Variants of a minibinder against a bacterial glycosidase

The target is a bacterial glycosidase with the sequence: MLTGLLSGCVDGNSPSGSQEGVVKADPRYSECNLPDVNERGPIAAGLYISGTLPEGYWLMKPERKMHYKGDGIYQLIYSEKAGAVTMQFATMNWNPQFTVTGLELPLNQAKTLKKGGMDKNTKVVIPADGKYVWTIQIGPDKKAIAAMVAPCK

The starting design is a 90-residue minibinder: MSEKEKEILKYFRFKIKKKNGSIHEVEIPFPPYDPKTKKTKVSHPPFPELAKLSKQPLDEKEFLKKAKKLVEKRGFKVLSVEPEEEIVED

Structure prediction before any mutation:
Amino acid sequence: MLTGLLSGCVDGNSPSGSQEGVVKADPRYSECNLPDVNERGPIAAGLYISGTLPEGYWLMKPERKMHYKGDGIYQLIYSEKAGAVTMQFATMNWNPQFTVTGLELPLNQAKTLKKGGMDKNTKVVIPADGKYVWTIQIGPDKKAIAAMVAPCK
Amino acid sequence: MSEKEKEILKYFRFKIKKKNGSIHEVEIPFPPYDPKTKKTKVSHPPFPELAKLSKQPLDEKEFLKKAKKLVEKRGFKVLSVEPEEEIVED
Repeated sequence: MLTGLLSGCVDGNSPSGSQEGVVKADPRYSECNLPDVNERGPIAAGLYISGTLPEGYWLMKPERKMHYKGDGIYQLIYSEKAGAVTMQFATMNWNPQFTVTGLELPLNQAKTLKKGGMDKNTKVVIPADGKYVWTIQIGPDKKAIAAMVAPCK
Repeated sequence: MSEKEKEILKYFRFKIKKKNGSIHEVEIPFPPYDPKTKKTKVSHPPFPELAKLSKQPLDEKEFLKKAKKLVEKRGFKVLSVEPEEEIVED
């Protein structure tokens, strides 16, 4: 009884996997008031959040198209339901497609990305219903720099 | 004109209905097969049947017919489909 309840089976969010790819977040990654810019970002086709979303399981939804904020930053503010989401960032034709290093993205933590794919999905746990900002920053070389999910205040 | 390549993204916008009655829109790209390169314009979604379909040299009508069946197999009712184009580079 004693060992099973207290052994590191807690929430499982301490594992070394959750530390892989962590980088310092740009303060803009958690901002929900950044203005759209009237230009295309480095990924001219635009990026979507696609995944196990209730409104379009692994399909591309127009309402999940991210907005370009300049400086390589793409964001989407969305009213999410509490629960686990498995997702990737991608263009409509999935070229490119990106997943977070370590395949797990805790809230308020910026992480690097790798090429996505069939079995390379990022898990995000939404702790409560509410508005969240999803951020990915793309460099001028079209490589992904970092991604983050944060609650909007 | 053809050299200055405005990249054109062709796709179908589906209006779908889930079992619970909710209505949603989804977009499915139609990546044309290029006979010169013997490739499509890359499509590797986590939807494996659609990924396989996107690599075949199908015309628009045949692609749409098969894509609609795949969407319906996932339990959605397809209410309408509209073809779309978007210029993605200038």

Every structure and every effect on binding described here comes from computation, not from experiment.

(1) The F47D variant's predicted affinity rises far above that of the starting design. In a binder loop, Phe47 lies against the target's Leu59, whereas the smaller aspartate rests on the target's Trp58. The binder's Glu25 loses a backbone hydrogen bond to the target's Lys61. No salt bridge appears, so the gain may owe more to removing a bulky ring than to adding a charge. This candidate becomes the template, the design on which further edits are made.

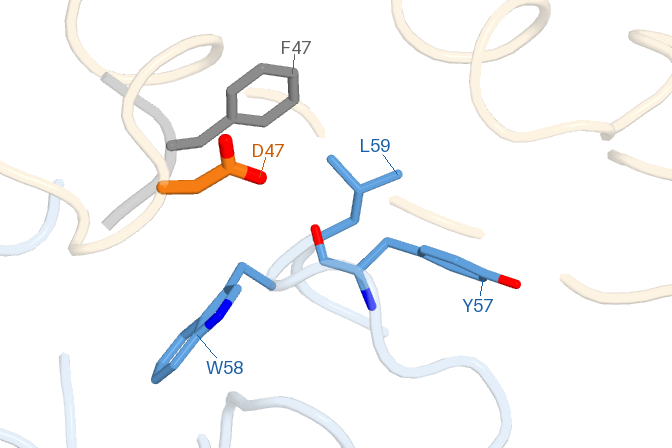
F47D beside the target's Tyr57, Trp58 and Leu59, with the old side chain in gray, the new one in orange and target residues in blue. Each close-up shows one of several predicted models, with close polar atoms joined by dashes; the description keeps to bonds found in a majority of the models.

(2) The modelled interface after V26F+P46F+R74V is far less stable than the template's. In the template, strand residue Val26 touches the target's Leu59, loop residue Pro46 fits against its Trp58, Gln88 and Trp94, and helix residue Arg74 hydrogen-bonds to its Tyr57 backbone. The candidate cannot be placed reliably on the target. Crowding by two phenyl rings and loss of the hydrogen bond are both possible causes.

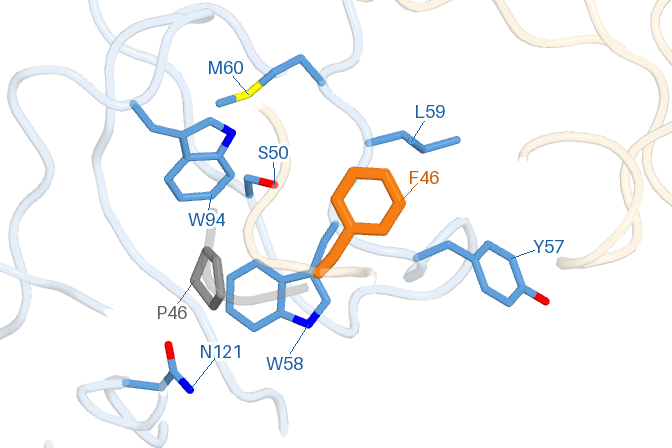
P46F, laid onto the template's pose, near the target's Trp58, Leu59 and Trp94.

(3) Taken as a set, P29S+P45V+D47F is predicted to disfavor binding strongly. The binder's Pro29, in the second strand, normally meets the target's Met92 and Asn93, and Pro45 meets its Trp94. No trustworthy arrangement emerges for this candidate. It restores the phenylalanine whose replacement helps in candidate 1, and losing two prolines may also loosen the backbone.

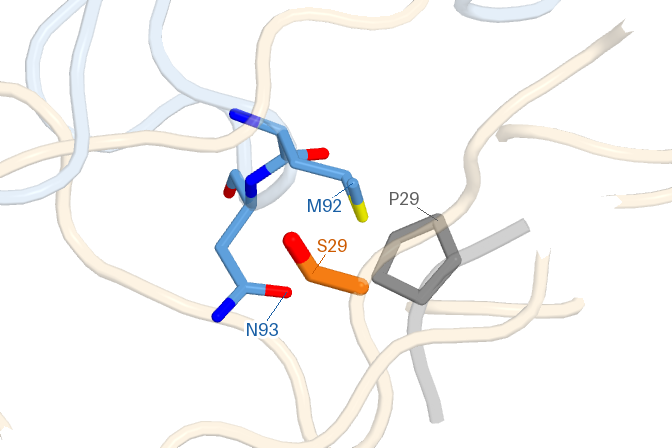
P29S, superposed on the template's pose, beside the target's Met92 and Asn93.

(4) The computed consequence of L9T+P29Y+P46F is weakened binding. Thr9, in the binder's first strand, still touches the target's Met92, and Tyr29 keeps the proline's partners. Phe46 stays on both target tryptophans but trades Gln88 for Met118. Nearby, the binder's His44 loses a backbone hydrogen bond to the target's Gln97, and Asp47 leaves the target's Trp58. The large ring may displace the loop, though its effect is not isolated.

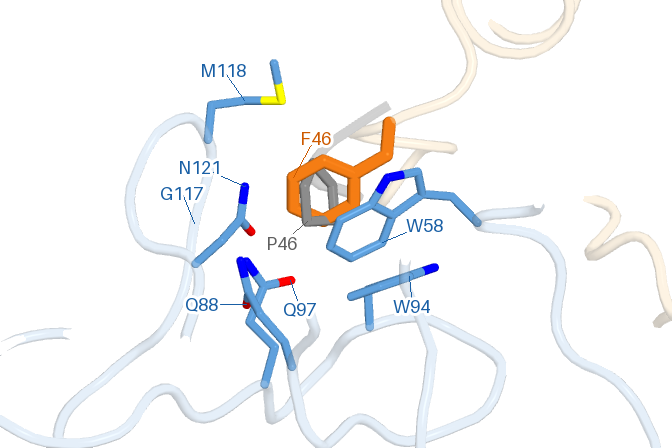
P46F among the target's Trp58, Gln88, Trp94 and Met118.

(5) For Y11N+H24G+R74G, we would expect much weaker binding than the template's. The edits remove the binder's Tyr11 ring from the target's Met92, along with the side chains of His24 and Arg74, which hydrogen-bond to the target's Lys61 and Tyr57. The candidate has no dependable bound structure. Glycines in a strand and a helix may also destabilize the binder's fold.

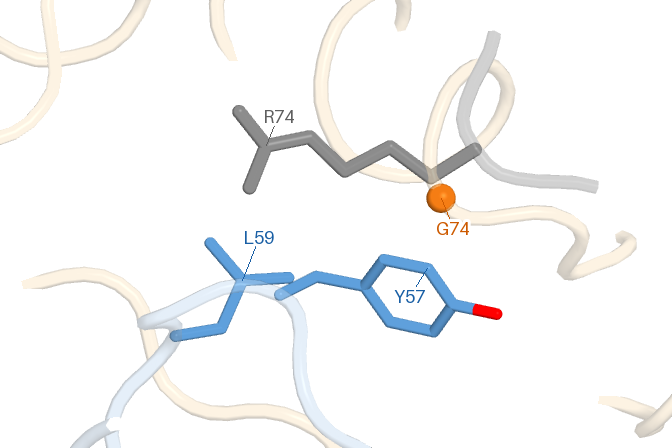
R74G, laid onto the template's pose, near the target's Tyr57 and Leu59.

(6) With K18A+E27M+S54M, the modelled complex seems more tightly bound. In the binder's second strand, Met27 gives up glutamate's hydrogen bond to the target's Tyr48 but keeps the backbone pairing with its Met60. The new side chain spreads over both and over the target's Lys61, Pro62 and Met92, a largely nonpolar patch that may prefer an uncharged partner. The binder's Ala18 only grazes the target and Met54 makes no lasting contact, so position 27 is the likeliest, though unproven, contributor. All three edits enter the template.

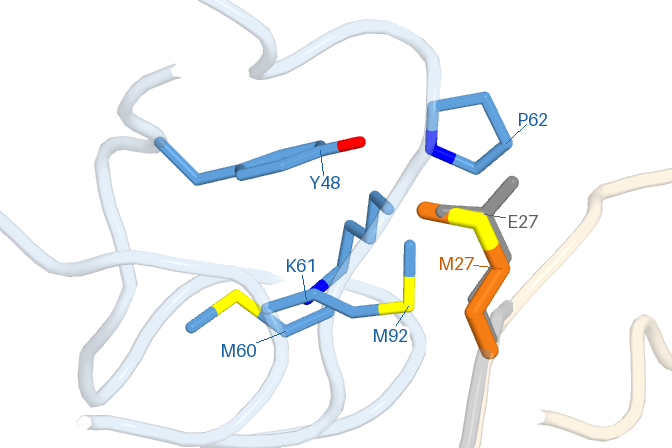
E27M with the target's Tyr48, Met60, Lys61, Pro62 and Met92.

(7) The S43R+L50K+F76I variant's predicted affinity sinks far below the template's. The binder's loop residue Ser43 hydrogen-bonds to the target's Asn93 backbone. Arginine loses that bond and brings a positive charge close to the target's Lys115, which probably repels it. In the binder's first helix, Lys50 keeps leucine's contact with the target's Leu59 but not with its Trp94, while Ile76 loses phenylalanine's contacts with the target's Glu55 and Gly56.

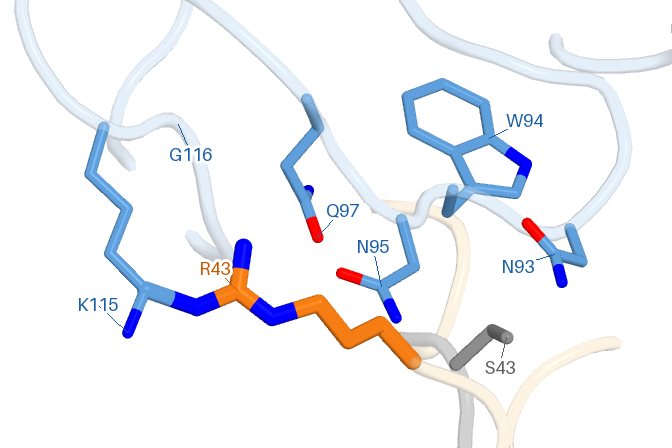
S43R near the target's Asn93, Trp94, Asn95 and Lys115.

(8) After L50F+F76N, the interface is predicted to be less stable. The binder's Phe50 touches the target's Leu59 but not its Trp94, and Asn76, in a binder loop, has no consistent partner. The hydrogen bond from the binder's Ser43 to the target's Asn93 also disappears. Shape may matter at position 50 as well as nonpolar character.

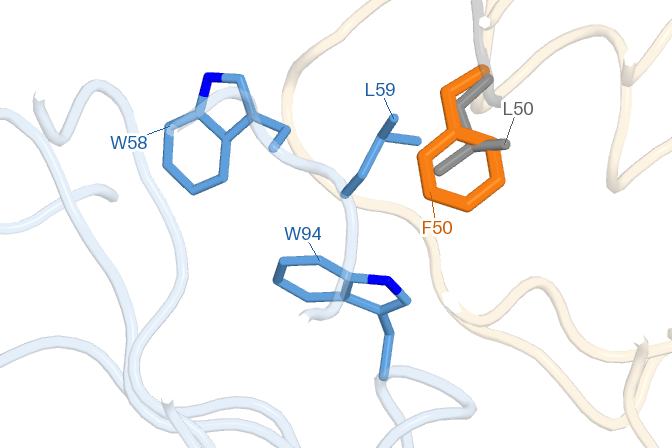
L50F beside the target's Trp58, Leu59 and Trp94.

(9) Taken together, A18S+I87A+D90P appears binding-neutral in the model. Ala87, in the binder's third strand, makes a backbone hydrogen bond to the target's Arg40, which requires no particular side chain. The binder's Ser18 and Pro90 only brush the target, like the residues they replace, so little seems at stake. The template is unchanged.

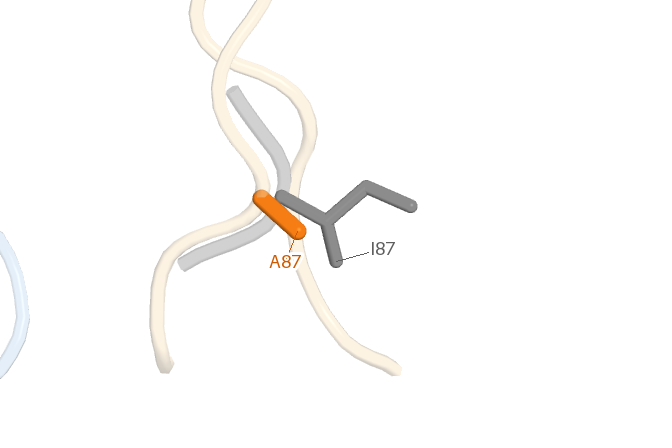
I87A, with no target residue near enough to be drawn.

(10) The predicted consequence of L50P+D90N is weakened binding. The binder's Pro50 scarcely reaches the target's Leu59 and leaves its Trp94, and the binder's Ser43 again loses its bond to the target's Asn93. Proline is shorter than leucine and can distort a helix. Since binder position 90 is peripheral both before and after, L50P is the more probable cause.

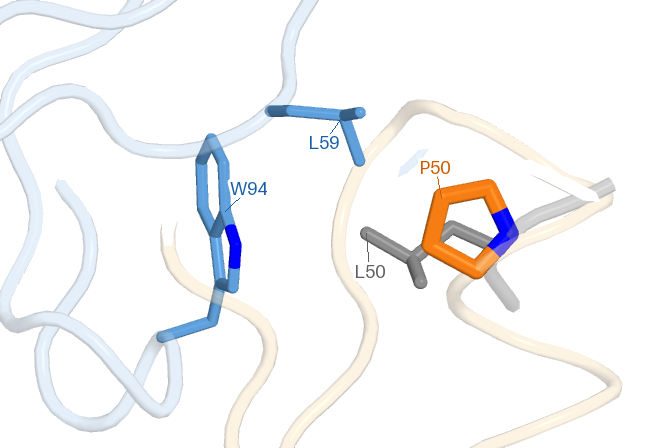
L50P with the target's Leu59 and Trp94.

(11) For M27Q+P29E, we would expect stronger binding than the template's. The binder's Gln27 recovers the hydrogen bond to the target's Tyr48 without bringing back a charge. Glu29 hydrogen-bonds to the backbone of the target's Asn93, and the binder loop closes around the same residue: Lys41 and Ser43 bond to it through their backbones, and Val42 rests against it. This network plausibly explains the gain, although the edits cannot be separated. Both join the template.

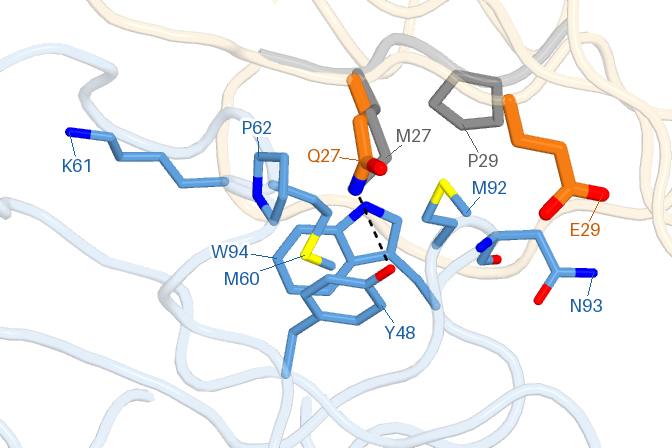
M27Q+P29E with the target's Tyr48, Met60, Pro62, Met92 and Asn93.

(12) With R74A+V88I, the computed complex seems more loosely bound. In this template the binder's Arg74 only skims the target, whereas Ala74 sits against the target's Tyr57. Ile88, in the binder's third strand, adds the target's Arg40 to valine's partners, Ala44 and Ala45. The binder's Leu70 shifts from the target's Leu59 to its Tyr57. These contacts, mostly gains, do not explain the decline.

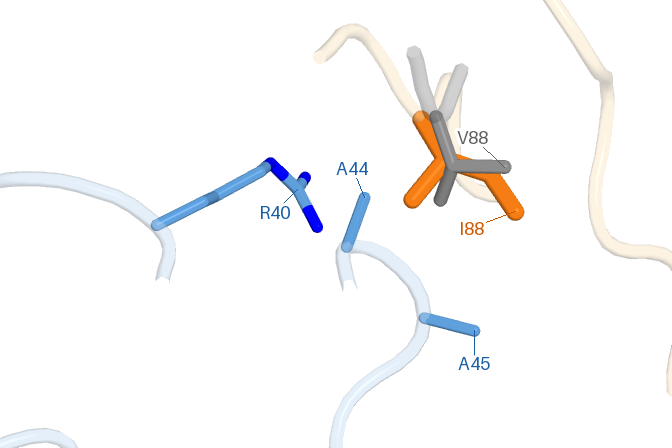
V88I beside the target's Arg40, Ala44 and Ala45.

(13) The P46V+M54F+F76L variant's predicted affinity falls far below the template's. The binder's Val46 keeps the proline's partners and adds the target's Gly117 and Met118. However, the binder's Met54, which by now rests on the target's Asn93, gives way to a ring that hardly meets the target, and Leu76 makes only glancing contact. The binder's Glu29, Lys41 and Ser43 all lose their hydrogen bonds to Asn93, which probably outweighs the added packing.

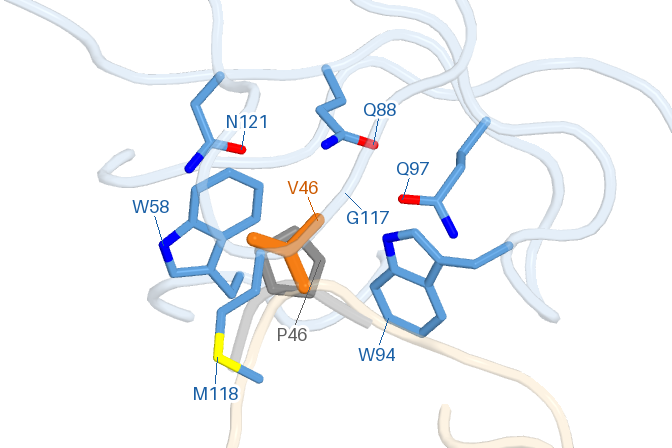
P46V among the target's Trp58, Gln88, Trp94, Gly117 and Met118.

(14) The modelled interface after R13I is about as stable as before. Arg13, in the binder's first strand, only grazes the target's Pro62, and isoleucine finds no lasting partner. A salt bridge between the binder's Asp90 and the target's Lys142 disappears without evident cost. The edit is not kept.

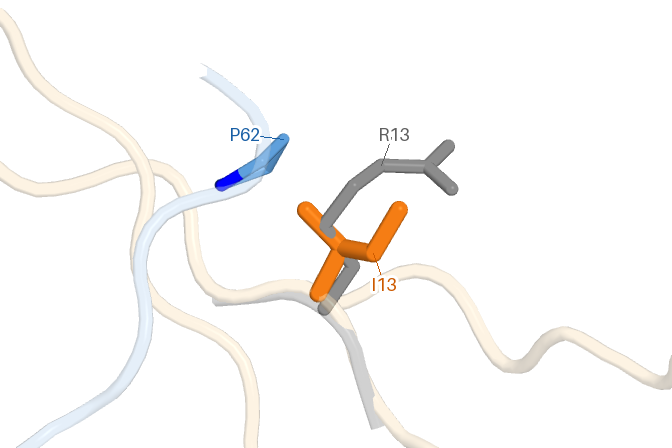
R13I near the target's Pro62.

(15) Taken on its own, D47L is predicted to be binding-neutral. The binder's Leu47 keeps aspartate's contact with the target's Trp58 and adds its Tyr57. A negative charge thus seems unnecessary here, which suggests that phenylalanine's drawback is its size or shape. The template retains aspartate.

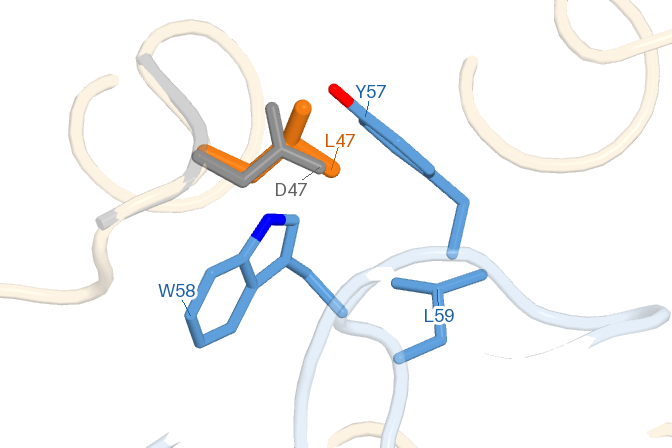
D47L beside the target's Tyr57, Trp58 and Leu59.

(16) The computed consequence of F76I is preserved binding. The binder's Phe76 lies on the target's Glu55 and Gly56, and isoleucine gives up both contacts. They appear dispensable, so the large loss in candidate 7 more likely comes from S43R, L50K or both. The template retains phenylalanine.

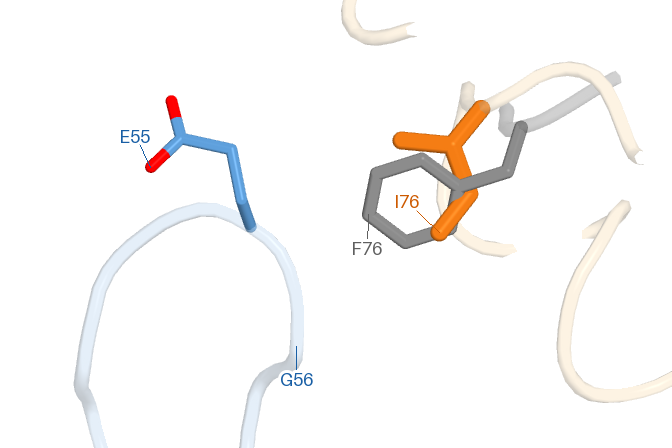
F76I with the target's Glu55 and Gly56.

The best design overall is candidate 11, which differs from the start by K18A+E27Q+P29E+F47D+S54M. Its interface is modelled with confidence, and its predicted binding is far stronger than the starting design's.

Its sequence is: MSEKEKEILKYFRFKIKAKNGSIHEVQIEFPPYDPKTKKTKVSHPPDPELAKLMKQPLDEKEFLKKAKKLVEKRGFKVLSVEPEEEIVED

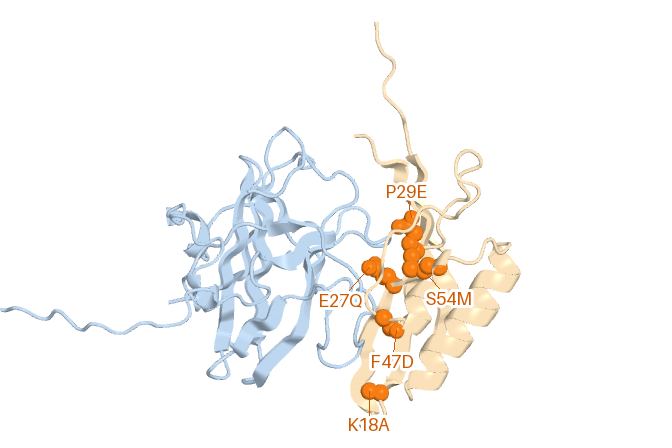
The whole final complex, with the target in pale blue, the binder in pale orange and the side chains that differ from the start as orange spheres.

The predictions favor a binder that grips two target loops, one around Trp58, Leu59 and Met60, the other around Met92, Asn93 and Trp94. Binder position 27 pairs with the target's Met60 backbone and seems best served by an uncharged side chain, with glutamine also bonding to the target's Tyr48. In the best design, the binder's Glu29 and the backbones of Lys41 and Ser43 surround the target's Asn93 with hydrogen bonds. Compact prolines at binder positions 45 and 46 appear to suit the target's tryptophans, and leucine at 50 its Leu59, although these are only ever changed alongside other edits. Binder position 47 takes aspartate or leucine about equally well, and positions 13, 18, 76, 87 and 90 tolerate at least some change.

The clearest thing to avoid is phenylalanine at binder position 47. On the evidence of combined edits, the predictions also disfavor bulkier residues at 46, a positive charge at 43 beside the target's Lys115, and replacement of the binder's Leu50 or Arg74. They favor preserving the hydrogen bonds around the target's Asn93 over simply adding contacts.